Biochemist: The site's most distinctive residue is the first cysteine of a CGPC motif, in a glutaredoxin domain-containing protein from Planococcus antarcticus. The binder is a nanobody, numbered sequentially along its chain.

Target: MKISVYTQTGCGPCKLFKMWLRVEEILYEEKNISENKDYLEEFLAFKAKGVPFTLIEEEGHQTQYVGATSTLKNELRRRKEAKQPKL

Starting nanobody: QVQLQESGGGLVQAGGSLRLSCAASGRTGSITIMGWYRQAPGKERELVATIDRGGVTEYADSVRGRFTIARDNAKNTVYLQMNSLNPEDTAVYYCNAQIINPREGVLDMYWGQGTQVTVSS

Backbone model:
């Protein structure tokens, strides 16, 4: 499972979501669109309404989420639990 | 639901100045960041300058010291004063406004249609 999160400098929701990802121990790649114009171009091509914007790639499938919604967070927890046996 | 109207683009000689304006209308009270991006032919869109509600500014290194962003909160308008223009500043300049949506945990982005700036040598 590969997780990419497009963010922007000064984005409060992005900062909160990154903190949540770290607490949940979910590995992700941050793609900051303020700091890299290639990431900005990628982000614009998705036509997403804003940031954070999350791509989940797993077993040849890609799923897109806009915002740090409870739907996304629940899905990430479910996928994490399915990949990691309980300790 | 924000609409952005840009103005002030045009043709100018190298070394000259232009002032871009972008007026926001609609649900403008929630705008947290306004800014300018630009896209030259055949290149990626890039950040030029931003300003937040508190007046904190950021600039691309290529424009620092030559361009100044300012915000009139009463008019919901952002300005870009561009001085010492050179041909490499030739691009379509896009206004951008960003609105926090805490219910969805997202910073929504709105874009203008763009205004052409052409700097001749």
């Amino acid at each position: 499972m590969k997780i990419s999160v497009y963010t922007q400098t000064g984005c409060g929701p992005c900062k909160l979501f990154k903190m949540w990802l770290r607490v949940e121990e979910i590995l992700y790649e941050e793609k900051n669109i303020s700091e890299n114009k290639d990431y900005l171009e990628e982000f614009l091509a998705f036509k997403a309404k804003g940031v954070p914007f999350t791509l989940i790639e797993e077993e040849g499938h890609q799923t897109q989420y806009v915002g740090a919604t409870s739907t996304l967070k629940n899905e990430l927890r479910r996928r994490k639990e399915a990949k990691q046996p309980k300790l | 639901q924000v609409q952005l109207q840009e103005s002030g683009g045009g043709l100018v000689q190298a070394g000259g100045s232009l002032r871009l304006s972008c007026a926001a209308s609609g649900r403008t009270g929630s705008i947290t960041i306004m800014g300018w991006y630009r896209q030259a032919p055949g290149k990626e869109r890039e950040l030029v300058a931003t300003i937040d509600r508190g007046g904190v500014t950021e600039y691309a290194d290529s424009v620092r010291g030559r361009f100044t962003i300012a915000r009139d909160n009463a008019k919901n308008t952002v300005y870009l004063q561009m001085n010492s223009l050179n041909p490499e500043d030739t691009a379509v300049y896009y206004c951008n406004a960003q609105i926090i949506n805490p219910r969805e945990g997202v910073l929504d982005m709105y874009w203008g249609q763009g205004t052409q700036v052409t700097v001749s040598s």

Structural biologist: All structures and outcomes here are computed, and none is measured. The binder's CDR3 loop runs past that cysteine, C11, making backbone hydrogen bonds to target K49, V51 and A68. Its framework rests on the helix bearing target L40 and L44. Each step is compared with the baseline, the best design so far.

Biochemist: Take E104Q+L107Y. Binder E104 forms a salt bridge with target K49 and a backbone bond with A68; binder L107 packs against C11 and V51. Is the variant worse?

Structural biologist: Yes, it is predicted to be far worse. No reliable complex emerges, so the lost charge and the bulky ring both remain suspects.

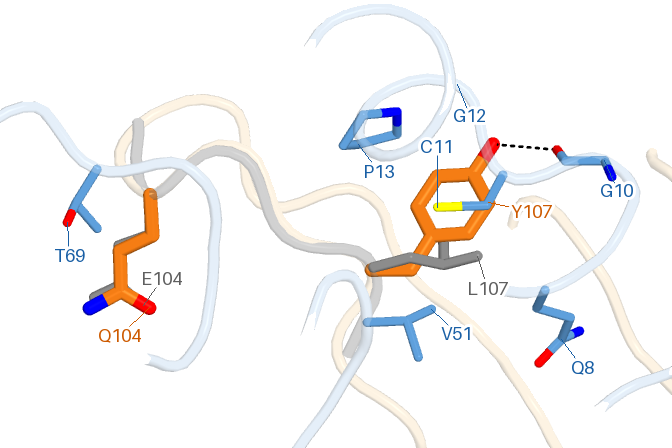
E104Q+L107Y near target C11, P13, V51 and T69, with old side chains gray, new ones orange and target residues blue. Each close-up shows one of several predicted models, with close polar atoms joined by dashes; the discussion ignores those that don't recur across predictions.

Biochemist: Next is Q98N+L107I. Binder Q98 hydrogen-bonds to target Q8, and L107 sits against C11 and V51. True or false: binding suffers.

Structural biologist: True, predicted binding is much weaker, again without a trustworthy placement. Asparagine may fall short of Q8, or isoleucine's branch may crowd the backbone pairing.

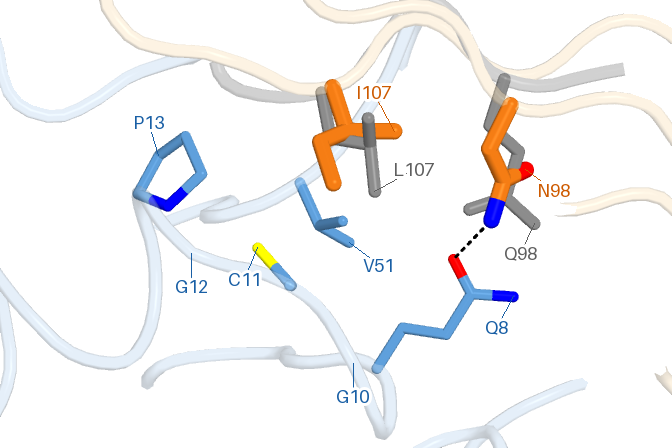
Q98N+L107I with target Q8, C11, P13 and V51.

Biochemist: What does E104K alone do to affinity, replacing the acid that pairs with target K49?

Structural biologist: Predicted affinity drops sharply, and the model cannot settle on a complex. Repulsion between the new lysine and K49 is a plausible cause.

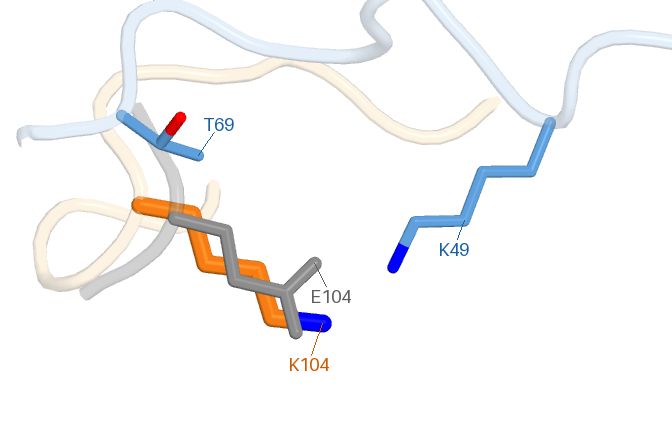
E104K laid onto the earlier design's pose, with target K49 and T69.

Biochemist: Binder G105 makes a backbone bond to target A68, while M109 contacts target I33, F43 and V51. Does G105F+M109L bind more tightly?

Structural biologist: No, predicted binding is essentially unchanged. F105 adds packing on A68, but L109 packs only against F43. Binder I100 loses target P13, and E104 loses its A68 bond. Gains and losses may cancel, and the baseline stays.

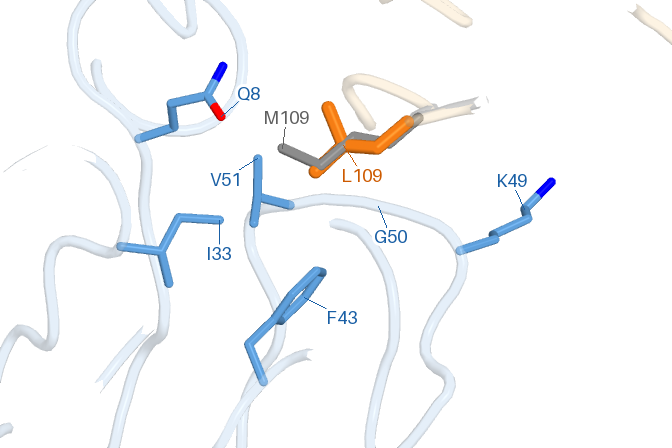
M109L among target I33, F43, K49 and V51.

Biochemist: Is I100W+D108M favourable? Binder I100 rests on target P13, and D108 both packs against and salt-bridges K49.

Structural biologist: Yes, the prediction is favourable, and this becomes the baseline. W100 still meets P13, and M108 lies against K49 without a salt bridge. An aromatic face suits proline, and methionine can cover lysine's hydrocarbon stem, so either change could supply the gain.

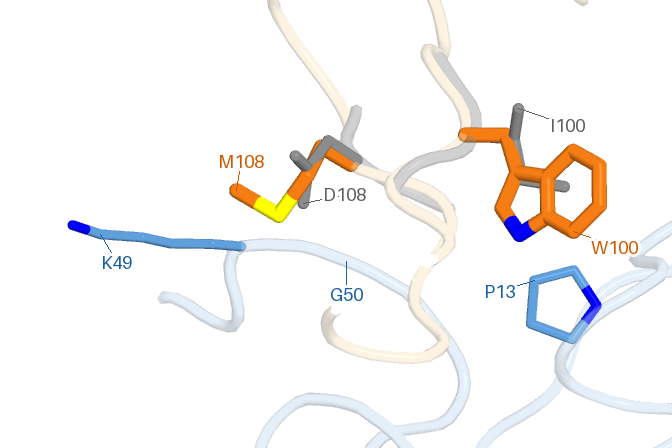
I100W+D108M beside target P13, K49 and G50.

Biochemist: Would binding be better or worse with G105F alone, where glycine offers target A68 only a backbone bond?

Structural biologist: Neither, it should be similar. The ring packs on A68 and the bond survives, but binder E104 loses its own A68 bond and M109 loses target V51. There seems to be room for bulk without any net reward, and glycine stays.

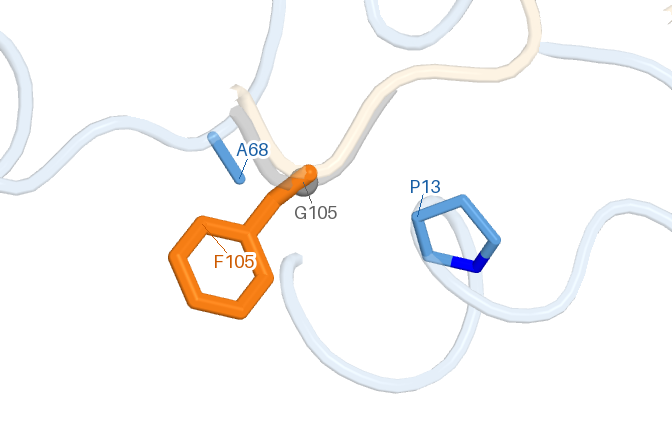
G105F beside target P13 and A68.

Biochemist: Is G105L+L107F worse than the baseline? It replaces that glycine at target A68 and the leucine against C11 and V51.

Structural biologist: Yes, it is predicted to be worse, despite a new salt bridge from binder E46 to target K37. L105 packs on A68, while F107 meets C11 and P13 but no longer packs on V51. Since 105 tolerates phenylalanine, I suspect the ring at 107, though it is not isolated.

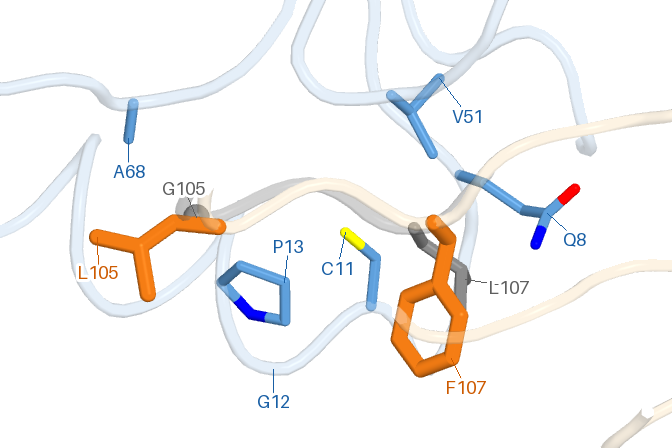
G105L+L107F with target C11, P13, V51 and A68.

Biochemist: Q98L replaces the binder glutamine that hydrogen-bonds to target Q8. True or false: it binds less well.

Structural biologist: False, it is predicted to bind better and is carried forward. L98 packs against Q8. Binder I33 gains target G10 and binder R45 gains L40, though M109 loses V51. Nonpolar packing here apparently seats the binder better than the hydrogen bond does.

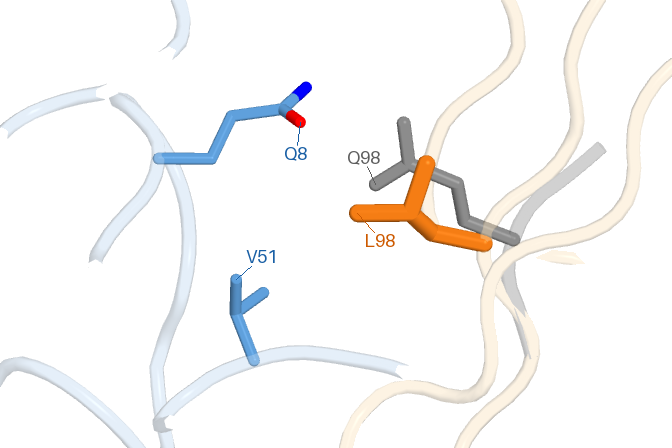
Q98L with target Q8 and V51.

Biochemist: How does I33Q+L107V affect affinity? The binder's I33, in CDR1, touches target G10, and L107 now lies against C11 and P13.

Structural biologist: Computed affinity falls steeply. V107 keeps leucine's contacts, but Q33 only grazes target Q8. Binder L98 loses Q8, and framework E46 and L47 lose target K37 and S34. The polar residue at 33 may unseat this flank, though valine could contribute.

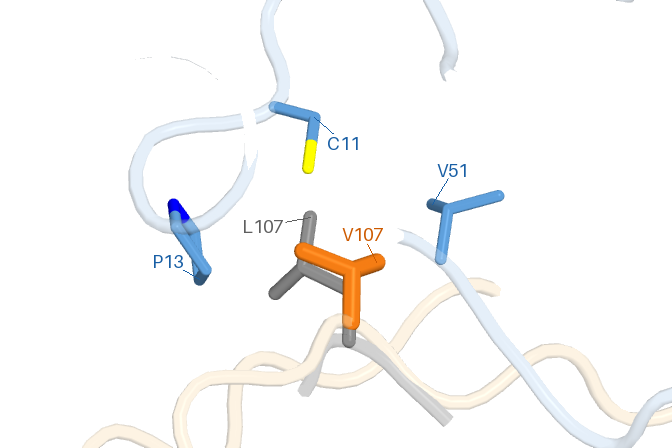
L107V with target C11, P13 and V51.

Biochemist: Binder M108 lies along target K49, and M109 contacts target I33 and F43. Does M108D+M109F tighten binding?

Structural biologist: No, predicted binding is far weaker. D108 restores the salt bridge and F109 adds target G50 and V51, yet binder L98 loses Q8 and E44 loses K37. The ring may wedge the partners apart, or aspartate may cover K49 less well.

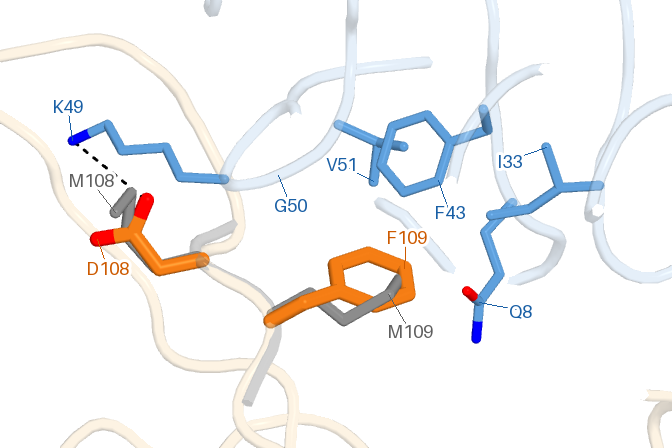
M108D+M109F with target I33, F43, K49, G50 and V51.

Biochemist: Is V106Q+L107T a favourable change? Binder V106 nestles against target G50, V51 and G67, and L107 against C11 and P13.

Structural biologist: No, the prediction is strongly unfavourable. Q106 packs on V66 instead, and T107 retains only its backbone bond to V51. Binder Y37 gains a hydrogen bond to target Q8, but that probably cannot repay the loss of two neighbouring hydrophobic contacts.

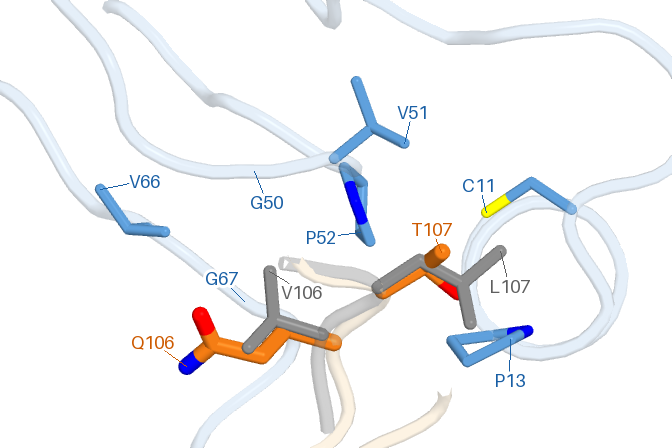
V106Q+L107T with target C11, P13, G50, V51, V66 and G67.

Biochemist: Would L107A, trimming the leucine on target C11 and P13, bind better or worse?

Structural biologist: Neither, by the prediction. Alanine gives up C11 but keeps P13 and the backbone bond to V51, which suggests that leucine's full length is dispensable. The baseline retains leucine.

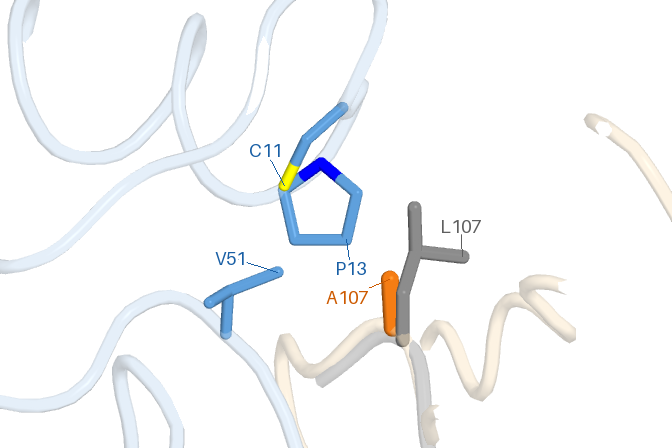
L107A with target C11, P13 and V51.

Biochemist: Now G105N+M108L, at the backbone bond to target A68 and the packing on K49. Is this variant worse?

Structural biologist: No, it is predicted to be better, and it becomes the baseline. N105 keeps the backbone bond, packs on A68 and adds a side-chain hydrogen bond to that residue's backbone. L108 still lies against K49. The extra bond is an attractive explanation, but leucine may share the credit.

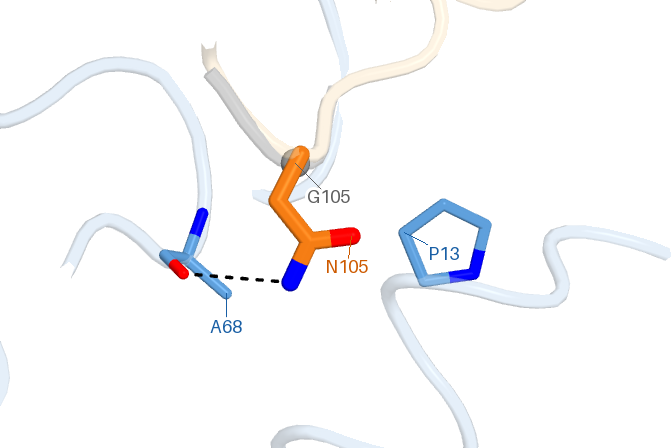
G105N beside target P13 and A68.

Biochemist: Binder T50, in CDR2, only brushes target Q8, and L108 packs on K49. True or false: T50D+L108K weakens binding.

Structural biologist: True, and by a large predicted margin. D50 remains peripheral, and K108 scarcely reaches target K49 or G50. Lost packing and two neighbouring positive charges are likely reasons, though the new acid could also carry a cost.

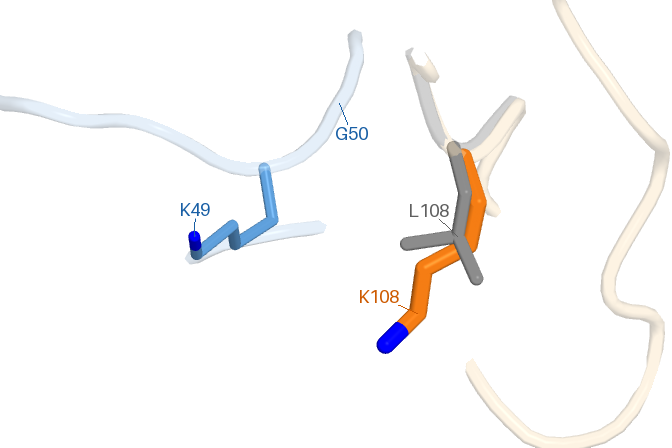
L108K beside target K49 and G50.

Biochemist: What is the effect of E104M+L107F? Binder E104 now merely skims target V66 through T69, while L107 contacts C11 and P13.

Structural biologist: Predicted affinity decreases. M104 packs on V66 and makes a backbone bond to A68, F107 keeps leucine's contacts, and binder M109 touches target I33. Those contacts don't explain the loss, although both variants with F107 fare worse.

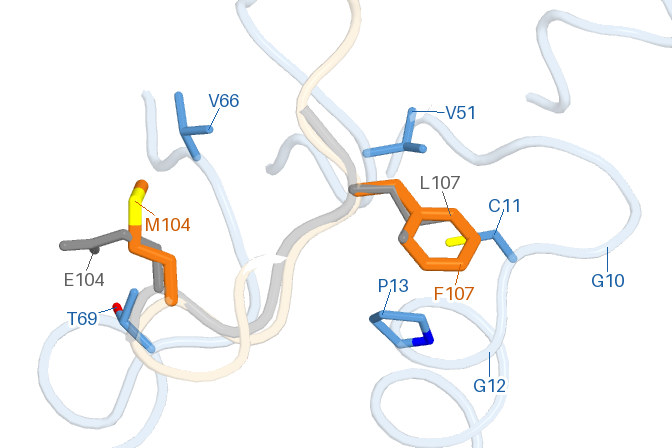
E104M+L107F with target C11, P13, V51, V66 and T69.

Biochemist: Does L98V bind more tightly, shortening the binder leucine against target Q8?

Structural biologist: No, modelled binding is much weaker. Valine hardly reaches Q8. Binder M109 picks up target I33, but binder I33 loses G10 and R45 loses L40, the very contacts that arrive with leucine. Reach seems to matter as well as nonpolar character.

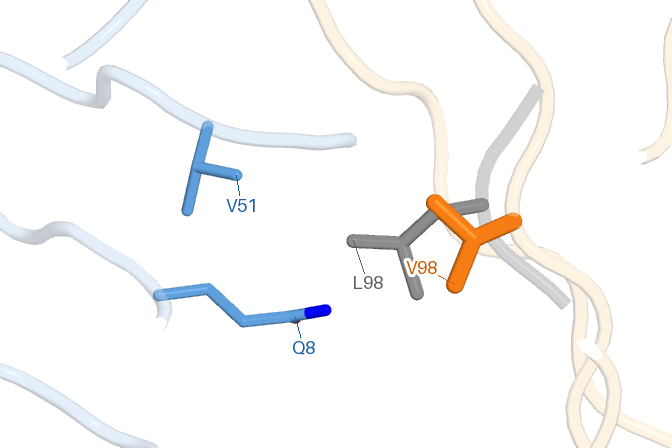
L98V with target Q8 and V51.

Biochemist: Is V106Y favourable, in place of the valine against target G50, V51 and G67?

Structural biologist: No, it is predicted to be very unfavourable. Tyrosine keeps G50 and G67 but trades V51 for V66, and binder N105 loses its packing and side-chain bond at A68. The ring probably overfills a snug spot and displaces its neighbour.

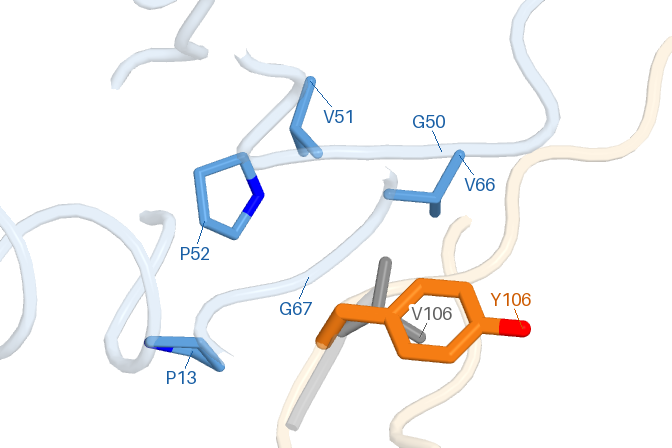
V106Y among target G50, V51, V66 and G67.

Biochemist: Would L107G bind better or worse, removing the side chain that meets target C11 and P13?

Structural biologist: Worse, according to the prediction. The backbone bond to V51 persists, and binder L98 and M109 gain target C11 and I33, respectively, but 107 itself packs on nothing. Given alanine's result on an earlier baseline, a methyl group may suffice to touch P13 or to steady the loop.

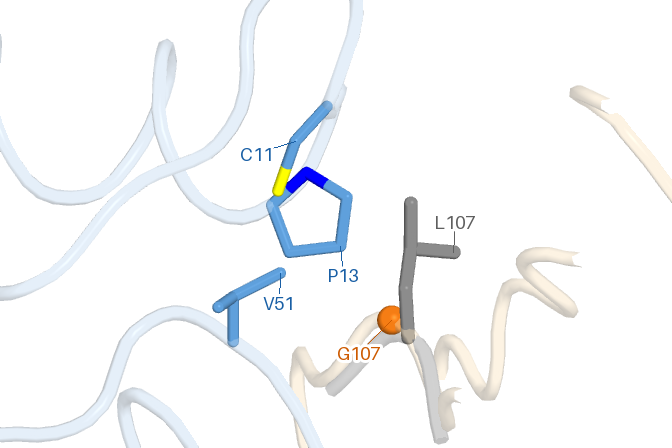
L107G with target C11, P13 and V51.

Biochemist: Which design comes out best overall?

Structural biologist: The one carrying Q98L+I100W+G105N+D108L. It is predicted to bind far better than the starting nanobody, with a confidently modelled interface.

Final nanobody: QVQLQESGGGLVQAGGSLRLSCAASGRTGSITIMGWYRQAPGKERELVATIDRGGVTEYADSVRGRFTIARDNAKNTVYLQMNSLNPEDTAVYYCNALIWNPRENVLLMYWGQGTQVTVSS

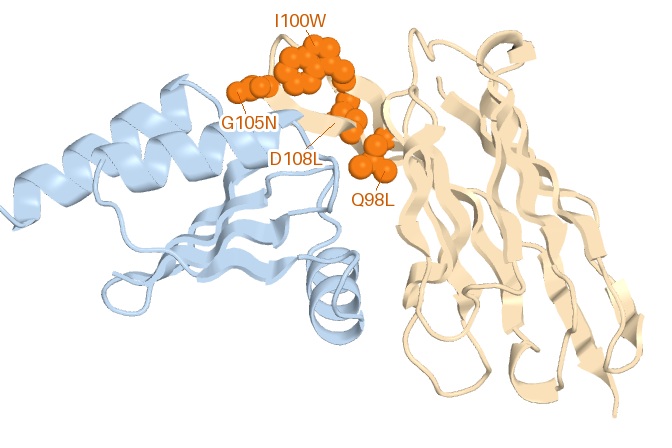
The whole final complex, with the target pale blue, the binder pale orange and side chains that differ from the start as orange spheres.

Biochemist: So what does this target want from a binder?

Structural biologist: The predictions favour a CDR3 that pairs its backbone with target K49, V51 and A68, surrounded by closely fitted, mostly nonpolar side chains. The clearest preferences are leucine at binder 98, long enough to reach target Q8, and compact valine at 106, against G50, V51 and G67. Binder 107 accepts leucine or alanine beside P13.

Tryptophan at binder 100 over target P13, asparagine at 105 bonding to A68, and methionine or leucine at 108 along K49 all appear in improved designs, though only through paired changes. Methionine or leucine at 109 covers target F43. Binder I33 rests on G10, and framework Y37, R45 and W111 cover target L40 and L44.

The predictions argue against lysine at binder 104, valine at 98, tyrosine at 106 and glycine at 107. With less certainty, since other changes accompany them, they also disfavour lysine at 108, rings at 107 or 109, side chains branched next to the backbone at 107, and polar replacements at binder 33 or 106.